The target was a peptidase A2 domain-containing protein from Bacillota.

Target sequence: MKIYMTDGLPIVSVSLTYKGNTMYLNDVLLDTGSSTTIFDTDEVEEIGLIIDRTTGSPRRMYGVGGESELCYEQTVLNLEIDNFLMDSFQLQLGITRETYGFNGILGVDFMMKSGIIIDFKELIAMRK

Starting minibinder: SKAEYLLLFASIILEQGKEKGFTNDEINDFVFNVLRRAIKDDLGDPEIVKKHADTLIALAKKYGYEDAFNERLDDFKQIMKDYKKALKEYLKNN

Predicted complex (target, then binder):
Amino acid sequence: MKIYMTDGLPIVSVSLTYKGNTMYLNDVLLDTGSSTTIFDTDEVEEIGLIIDRTTGSPRRMYGVGGESELCYEQTVLNLEIDNFLMDSFQLQLGITRETYGFNGILGVDFMMKSGIIIDFKELIAMRK
Amino acid sequence: SKAEYLLLFASIILEQGKEKGFTNDEINDFVFNVLRRAIKDDLGDPEIVKKHADTLIALAKKYGYEDAFNERLDDFKQIMKDYKKALKEYLKNN
């Protein structure tokens, strides 16, 4: 992933593949301070990544500074983020554009599963 | 439509939010923010936005949030009036 520094924050674009459909999600924050990954529900709807009452529930997501936001946590199957396929992933869905001004946040849960290495000098994030 | 899934999200929060440990204020703030987002996403169609607002009012009443929500709804109604007026002036001048 190419990293773009915007107001001192590392921003990426990621490919998302779900149920055979692929999109590019722009304005995603790389955030080692977030334990969970969240996408804006409106932005990812086009690939069918929508709220599912049967696999999820409301959750409190904590951001920088300890503030919390309401989101919806659900188990998604066979989600591919930036060409890394996850058989099962606990994904957060929310209104991050309204709340944070980002289309999503890539958190430590994805970083640990995928083994991402962040190079702030070369402004890239890659899997080892 | 995008607003359809936002309304579903709001309805789940209204239904389950207290059970999940959220306060009435937190639930009302979230539902209002969802409504504001739906207005922005449905750009220039006051009838669709009114339909979505009426749906959320009905849901808030069903789950016991009507009183805490209604003051913020008046702000939303004013935003819709201003938007409809601005749209009419734009169309008149173009």
């Amino acid at each position: 992933m190419k990293i773009y520094m915007t107001d001192g924050l590392p921003i990426v674009s990621v490919s998302l593949t779900y149920k055979g459909n692929t999109m590019y999600l722009n304005d995603v924050l790389l955030d080692t301070g977030s334990s969970t990954t969240i996408f804006d529900t409106d932005e990812v709807e086009e690939i069918g990544l929508i709220i599912d009452r049967t696999t999820g529930s409301p959750r409190r997501m904590y951001g920088v500074g300890g503030e919390s936001e309401l989101c919806y946590e659900q188990t998604v199957l066979n989600l591919e983020i930036d060409n890394f396929l996850m058989d099962s992933f606990q994904l957060q869905l929310g209104i991050t554009r309204e709340t944070y001004g980002f289309n999503g946040i890539l958190g430590v849960d994805f970083m640990m599963k995928s083994g991402i290495i962040i190079d702030f000098k070369e402004l890239i994030a890659m899997r080892k | 439509s995008k607003a359809e899934y936002l309304l579903l999200f709001a309805s789940i929060i209204l239904e389950q939010g207290k059970e999940k440990g959220f306060t009435n204020d937190e639930i009302n703030d979230f539902v209002f923010n969802v409504l504001r987002r739906a207005i922005k996403d449905d750009l220039g169609d006051p009838e669709i936005v009114k339909k979505h607002a009426d749906t959320l009012i009905a849901l808030a009443k069903k789950y016991g949030y009507e009183d805490a929500f209604n003051e913020r709804l008046d702000d939303f109604k004013q935003i819709m009036k201003d938007y409809k007026k601005a749209l009419k002036e734009y169309l008149k001048n173009n």

All structures and binding changes described here were predicted by a computational model, and none was measured.

The first step paired I12W with E26Y. In binder helix 1, I12 lay against target R53, P58 and Y72, while E26 in helix 2 formed a salt bridge with target R60. The variant was a far poorer predicted binder and was dropped. The model could not place it with confidence, so although a crowded tryptophan and a lost charge pair were both plausible causes, neither could be singled out.

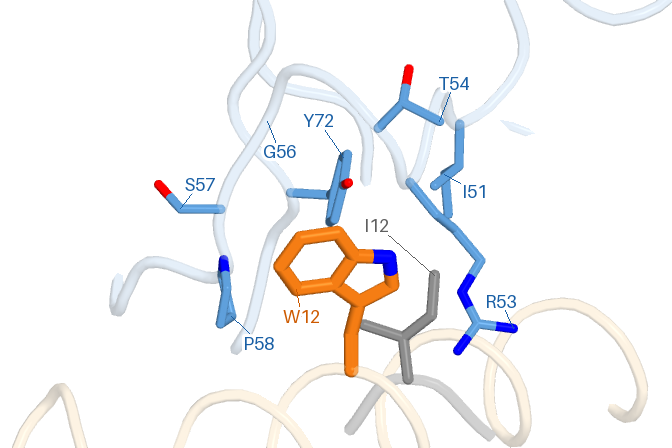
Binder substitution I12W near target R53, P58 and Y72, with the old side chain in gray, the new one in orange and target residues in blue. Dashes in these pictures mark polar contacts in a single prediction; the discussion ignores those that don't recur across predictions.

I13V shortened a helix 1 side chain that rested on target P58 and L70. The modelled interaction got stronger, and this became the working design. V13 kept only the L70 contact, while binder R37 moved from target R97 to I95 and E98, forming a salt bridge with the latter. The smaller residue may have let the binder settle more favorably.

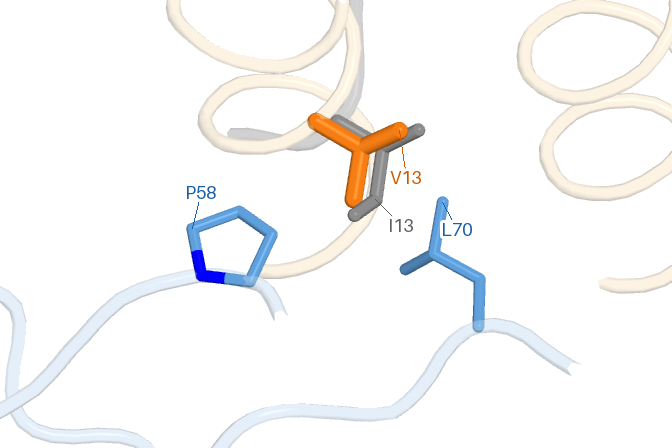
Binder substitution I13V beside target P58 and L70.

Next, F9A was combined with N33Y. F9 in helix 1 sat among target I51, L70, C71, Y72 and G94, and N33 in helix 2 only grazed target I95. By the model, the pair made binding far less likely, and it was set aside. No reliable pose emerged. Removing a well-surrounded aromatic ring was a likely cause, though this step could not separate it from the added tyrosine.

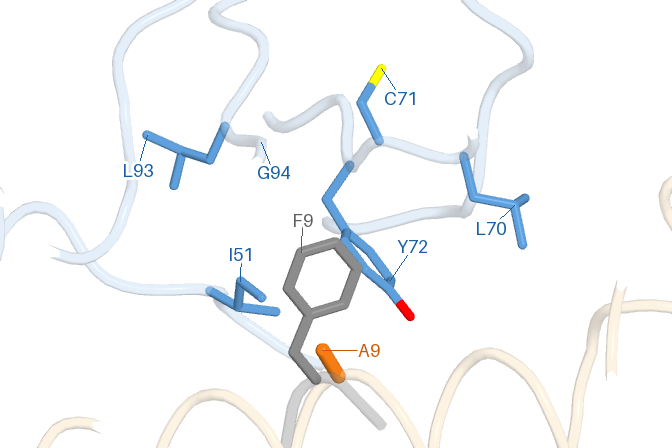
Binder substitution F9A among target I51, L70, C71, Y72, L93 and G94.

K20A trimmed a lysine in the binder loop between helices 1 and 2, where it had brushed target S57 and P58. The result was a poorer predicted binder, so the lysine stayed. A20 packed against P58, but binder R37 lost its contacts with target I95 and E98, including the salt bridge. That distant loss may have outweighed the local packing.

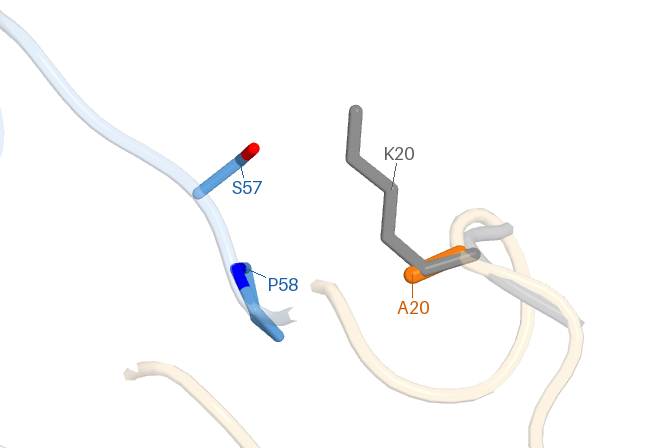
Binder substitution K20A next to target S57 and P58.

K20F put an aromatic ring in place of the same lysine, at the fringe of target S57 and P58. The modelled interaction weakened, and the working design was unchanged. F20 lay against both residues, and binder R36 gained a salt bridge with target E98, so the contacts did not explain the decline.

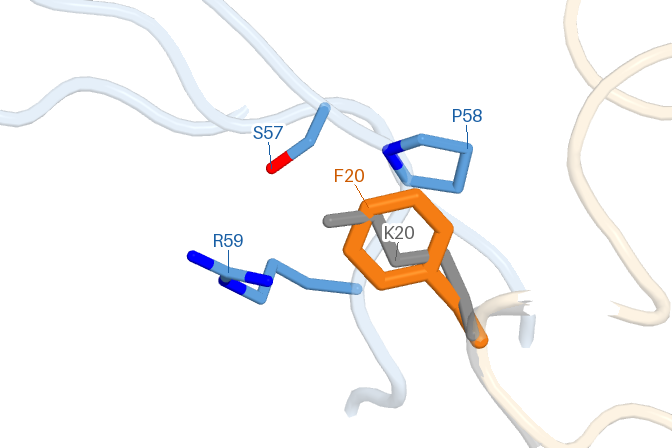
Binder substitution K20F with target S57, P58 and R59.

D29N and N33S were made together in helix 2. D29 had no steady partner on the target, and N33 just reached target I95. This variant was more likely to bind, by the model, and both substitutions were carried forward. N29 still had no steady contact, and S33 only skimmed target I95 and E98. Binder E26 gained packing against target R60 and L70, while binder V13 and R37 lost theirs with L70 and I95, respectively. Removing a negative charge near acidic target residues may have helped, but neither substitution could take the credit alone.

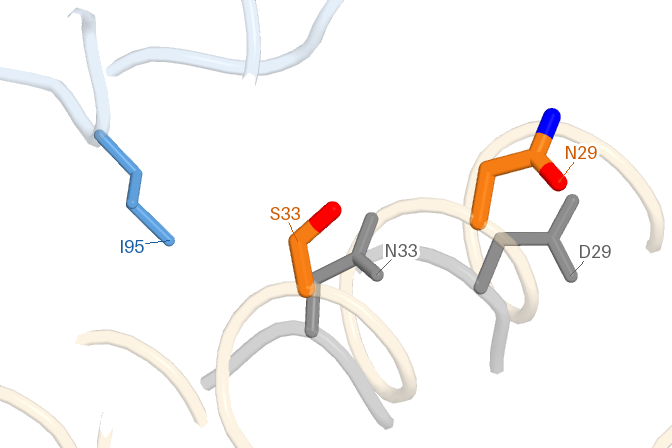
Binder substitutions N33S and D29N, shown with target I95.

F30I exchanged a helix 2 ring, which lay across target L70 and I95, for a branched aliphatic side chain. Predicted binding became much weaker, and F30 was retained. The model found no convincing arrangement of the complex. Hydrophobic character alone was apparently insufficient here, perhaps because isoleucine lacked the reach and flat face of phenylalanine.

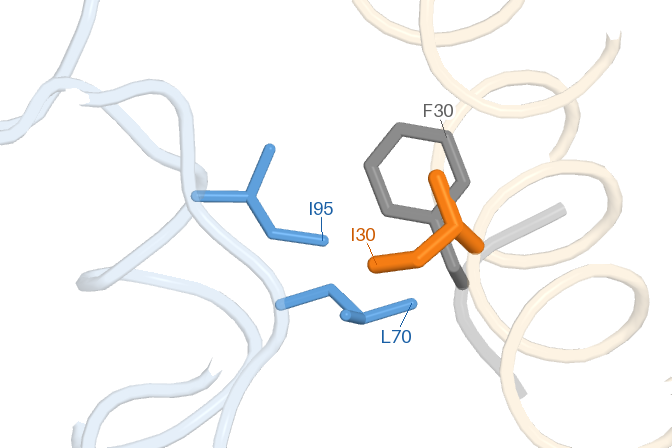
Binder substitution F30I near target L70 and I95.

Y5R replaced a tyrosine early in helix 1 that leaned on target E45 and I50. It gave a better predicted binder and joined the working design. R5 gave up I50 but kept its packing against E45 and added a salt bridge to it. Binder F9 and R37 also picked up target I95, and V13 reached target P58. Arginine probably suited the site because its long stem could still pack while its charged tip paired with the glutamate.

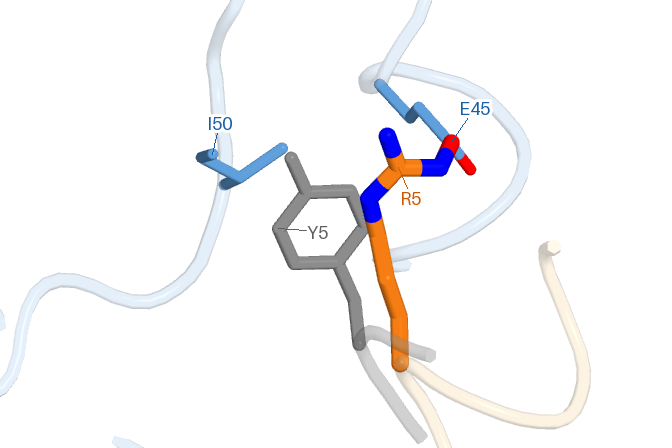
Binder substitution Y5R beside target E45 and I50.

The following step joined K2Y to R37S. Binder K2 touched target D42. R37, in helix 2, formed salt bridges with target D40, D42 and E98, packed against I95 and E98, and lay near the like-charged R97. The modelled interaction got weaker, and neither substitution was kept. Y2 still touched D42, but S37 made only a glancing contact with E98. Losing the salt bridges seemed the likelier cause, even though binder D41 no longer sat close to target D42, but the two substitutions were not separated.

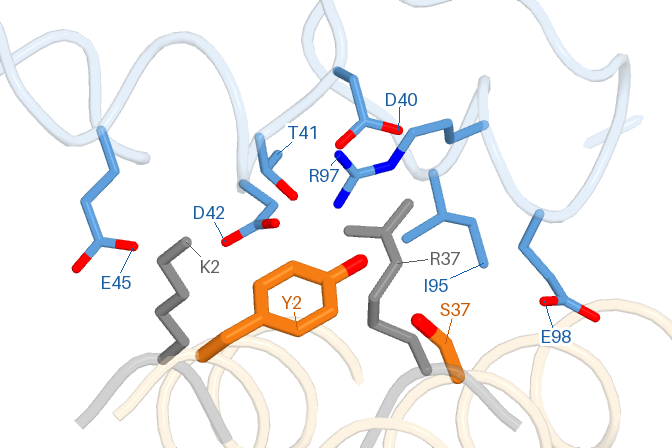
Binder substitutions R37S and K2Y with target D40, D42, E45, I95, R97 and E98.

V13Y placed a large aromatic residue where the binder's valine touched target P58. The model rated it much less likely to bind, and valine remained. Y13 contacted target P58, L70 and C71 and hydrogen bonded to the backbone of C71 and Y72. Along the same helix, however, binder K2, L6 and F9 lost target D42, I95 and C71, respectively. With valine also favored over isoleucine, the inference was that bulk here disturbed the seating of helix 1.

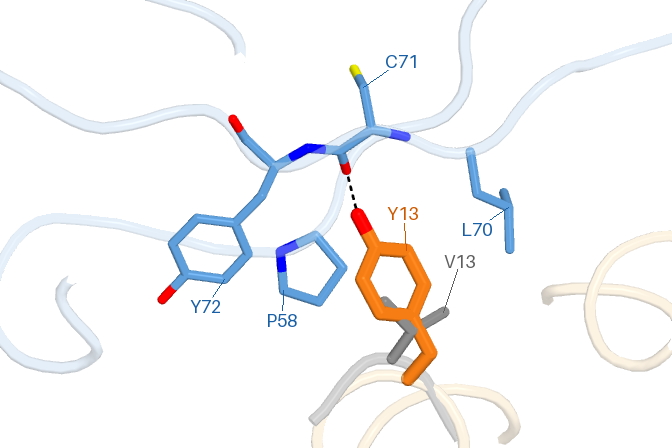
Binder substitution V13Y among target P58, L70, C71 and Y72.

K20A was then tried in the current working design, where the loop lysine now hydrogen bonded to target S57. This was a far poorer predicted binder and was discarded. A20 rested on target P58, but the S57 bond disappeared, as did a backbone hydrogen bond from binder G21 to target R60. Binder L6 and V13 also lost packing, although F9 and R37 gained some. Lysine may have helped position the loop in a way that neither alanine nor phenylalanine could.

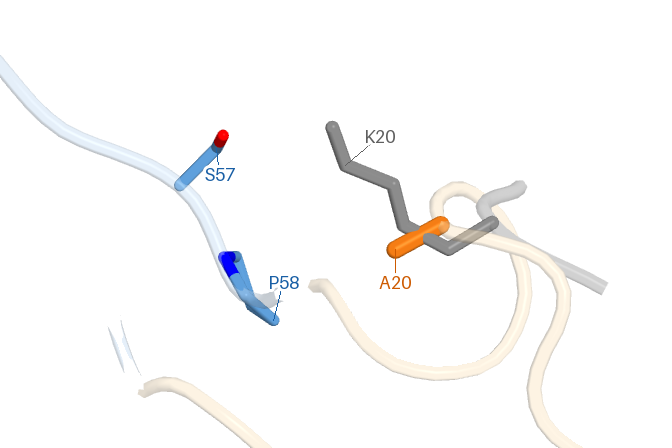
Binder substitution K20A alongside target S57 and P58.

E15M and V34A altered both helices at once. Binder E15 had a salt bridge with target R53, and V34 sat against target I95. The modelled interaction became much weaker, so both original residues stayed. M15 found no steady partner and A34 hardly reached I95. Binder L8 gained target R53, F9 traded I95 for L93, and binder K40 lost its salt bridge with target E98. The lost charge pairs, the thinner cover over I95, or both could have been responsible.

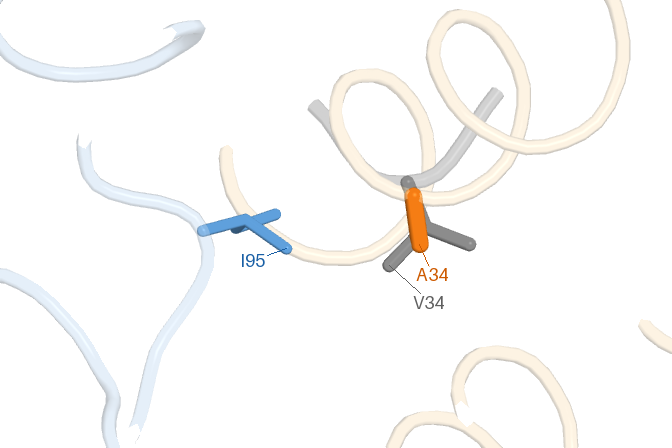
Binder substitution V34A near target I95.

G21I added a side chain to a loop glycine whose backbone hydrogen bonded to target R60. Binding became more likely, by the model, and the substitution was adopted. I21 kept that bond without making new contacts of its own. In helix 1, F9 gained target L93, I12 gained I51 and V13 gained Y72, while K2, L6 and F9 lost target D42, I95 and C71. A less flexible loop may have steered the helix into a better fit. The same losses had accompanied V13Y, so they alone could not account for that earlier outcome.

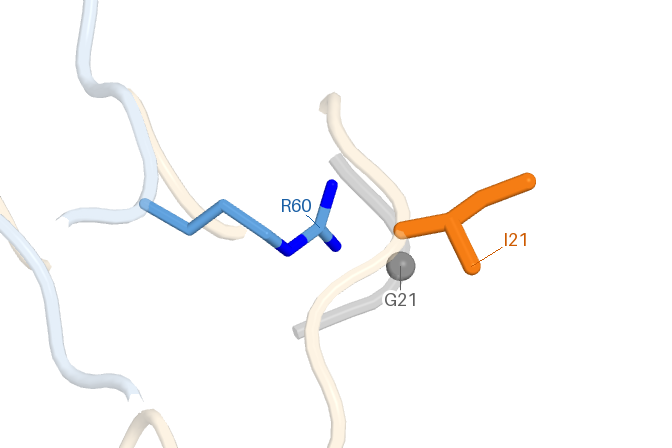
Binder substitution G21I next to target R60.

F9A was now made alone, with the binder's ring surrounded by target T41, I51, Y72, L93 and I95. It produced a much poorer predicted binder and was rejected. A9 reached only I51. Binder V13 gained target P58, but I12, N29 and K40 lost their contacts with target Y72, E69 and E98. A methyl group most likely left this largely hydrophobic pocket underfilled.

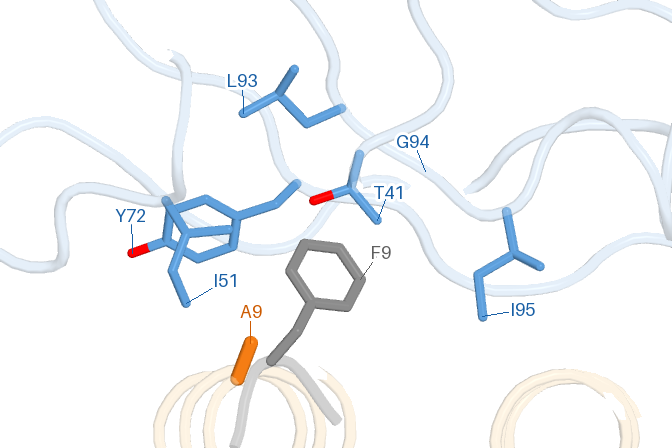
Binder substitution F9A amid target T41, I51, Y72, L93, G94 and I95.

E26T shortened and neutralized a helix 2 glutamate that lay along target R60, S68 and E69, with a salt bridge to R60 and a hydrogen bond to S68. The modelled interaction weakened sharply, and glutamate was kept. T26 preserved the S68 bond and packed against S68, E69 and L70, but it no longer reached R60, and binder K40 lost its pairing with target E98. The position appeared to need glutamate's length and charge, and threonine's lower helix propensity may have added to the cost.

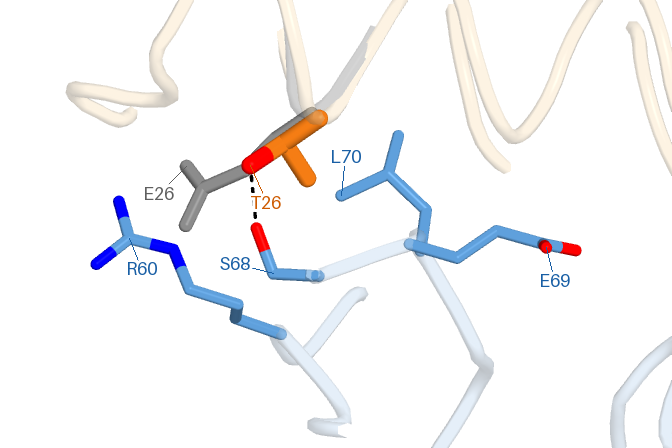
Binder substitution E26T with target R60, S68, E69 and L70.

F9W enlarged the binder ring that sat among target T41, I51, Y72, L93 and I95. By the model, this variant was far less likely to bind, and it went no further. W9 held T41, I51 and I95 and added G94, but lost Y72 and L93. Binder I12 also came away from Y72, while V13 gained target P58. Taken with the alanine result, this suggested a pocket closely matched to phenylalanine in size and shape.

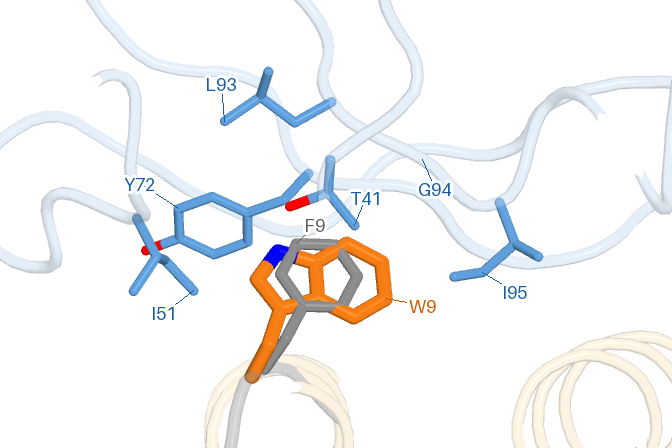
Binder substitution F9W among target T41, I51, Y72, L93, G94 and I95.

D25H changed a helix 2 aspartate that made only light contact with target S68. The outcome was a far poorer predicted binder, leaving the working design as it was. H25 brushed target E67, and binder S33 gained packing against target E98 as K40 lost its salt bridge there. These modest shifts did not explain so large a change.

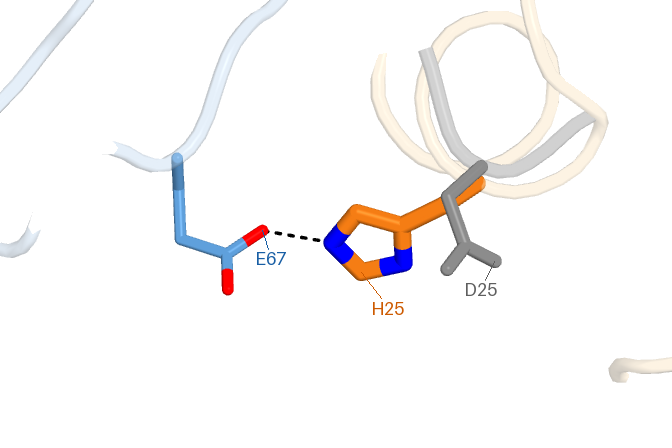
Binder substitution D25H near target E67.

R37E reversed the charge of the binder arginine that paired with target D40, D42 and E98 and lay against I95 and E98. The modelled interaction got far weaker, and arginine was retained. E37 touched I95 and formed a salt bridge with target R97, but its carboxylate sat close to D42 and E98. Elsewhere, binder V13 gained target P58 and F22 lost target R59. The new charge pair probably could not offset the lost bridges and the repulsion from a mostly acidic patch.

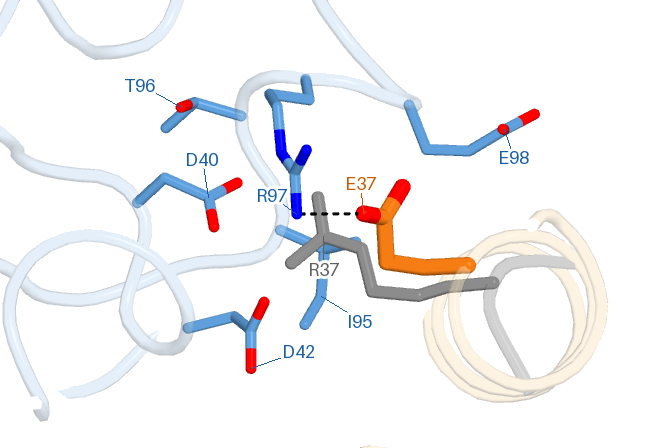
Binder substitution R37E with target D40, D42, I95, R97 and E98.

N29D restored the starting residue at a helix 2 position where asparagine now hydrogen bonded to the backbone of target S68 and packed against E69. The model made binding much less likely, so asparagine stayed. D29 had no steady target contact, and binder K40 lost its salt bridge with target E98. Aspartate lacks the amide's hydrogen bond donor and may also have been repelled by E69. This isolated the value of N29 in the working design, while leaving that of S33 unresolved.

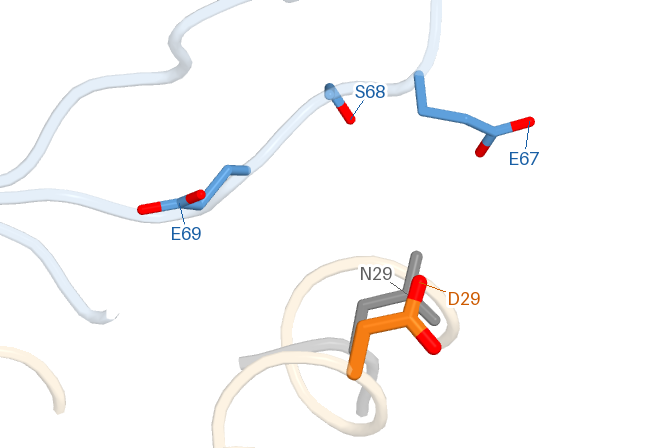
Binder substitution N29D beside target E67, S68 and E69.

The best design of the series carried Y5R, I13V, G21I, D29N and N33S. It was a far better predicted binder than the start, and its interface was modelled with confidence.

Final sequence: SKAERLLLFASIVLEQGKEKIFTNDEINNFVFSVLRRAIKDDLGDPEIVKKHADTLIALAKKYGYEDAFNERLDDFKQIMKDYKKALKEYLKNN

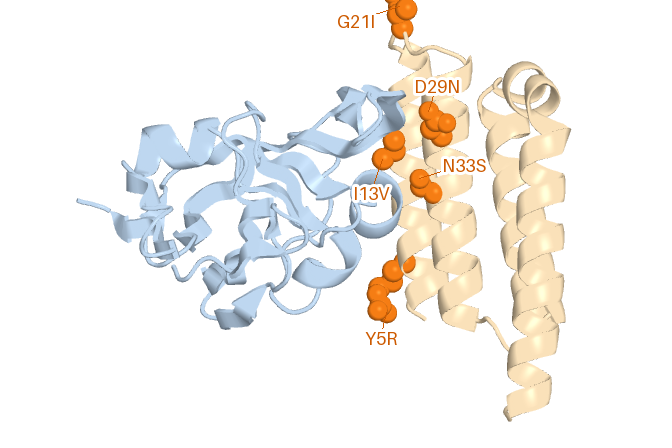
The whole final complex, with the target in pale blue, the binder in pale orange and the side chains that differ from the start as orange spheres.

Overall, the predictions favored a closely fitted hydrophobic center. Binder position 9 did best with phenylalanine against target T41, I51, Y72, L93 and I95, and position 30 with phenylalanine against L70. Position 13 favored a compact valine next to target L70 and Y72. Binder I12, F22 and V34 extended this surface, although I12 and V34 were changed only in pairs and F22 was never varied. In the loop, the model preferred lysine at 20, despite its final proximity to target R59, and isoleucine over glycine at 21, with the backbone bond to target R60 intact.

Around that center, the predictions favored complementary polar groups: arginine at binder position 5 for target E45, glutamate at 26 for target R60, a neutral amide at 29 for the backbone of target S68, and arginine at 37 for target D40, D42 and E98. Aspartate was preferred to histidine at 25 for unclear reasons. The salt bridge from binder K40 to target E98 vanished in several much poorer predicted binders, but was never tested directly. By the model, the things to avoid were shrinking or enlarging F9, trading the F30 ring for isoleucine, adding bulk at 13, making 20 hydrophobic, giving up the long acidic side chain at 26, and placing negative charge at 29 or 37. Extra local contacts, as with V13Y and K20F, were not enough to make a better predicted binder.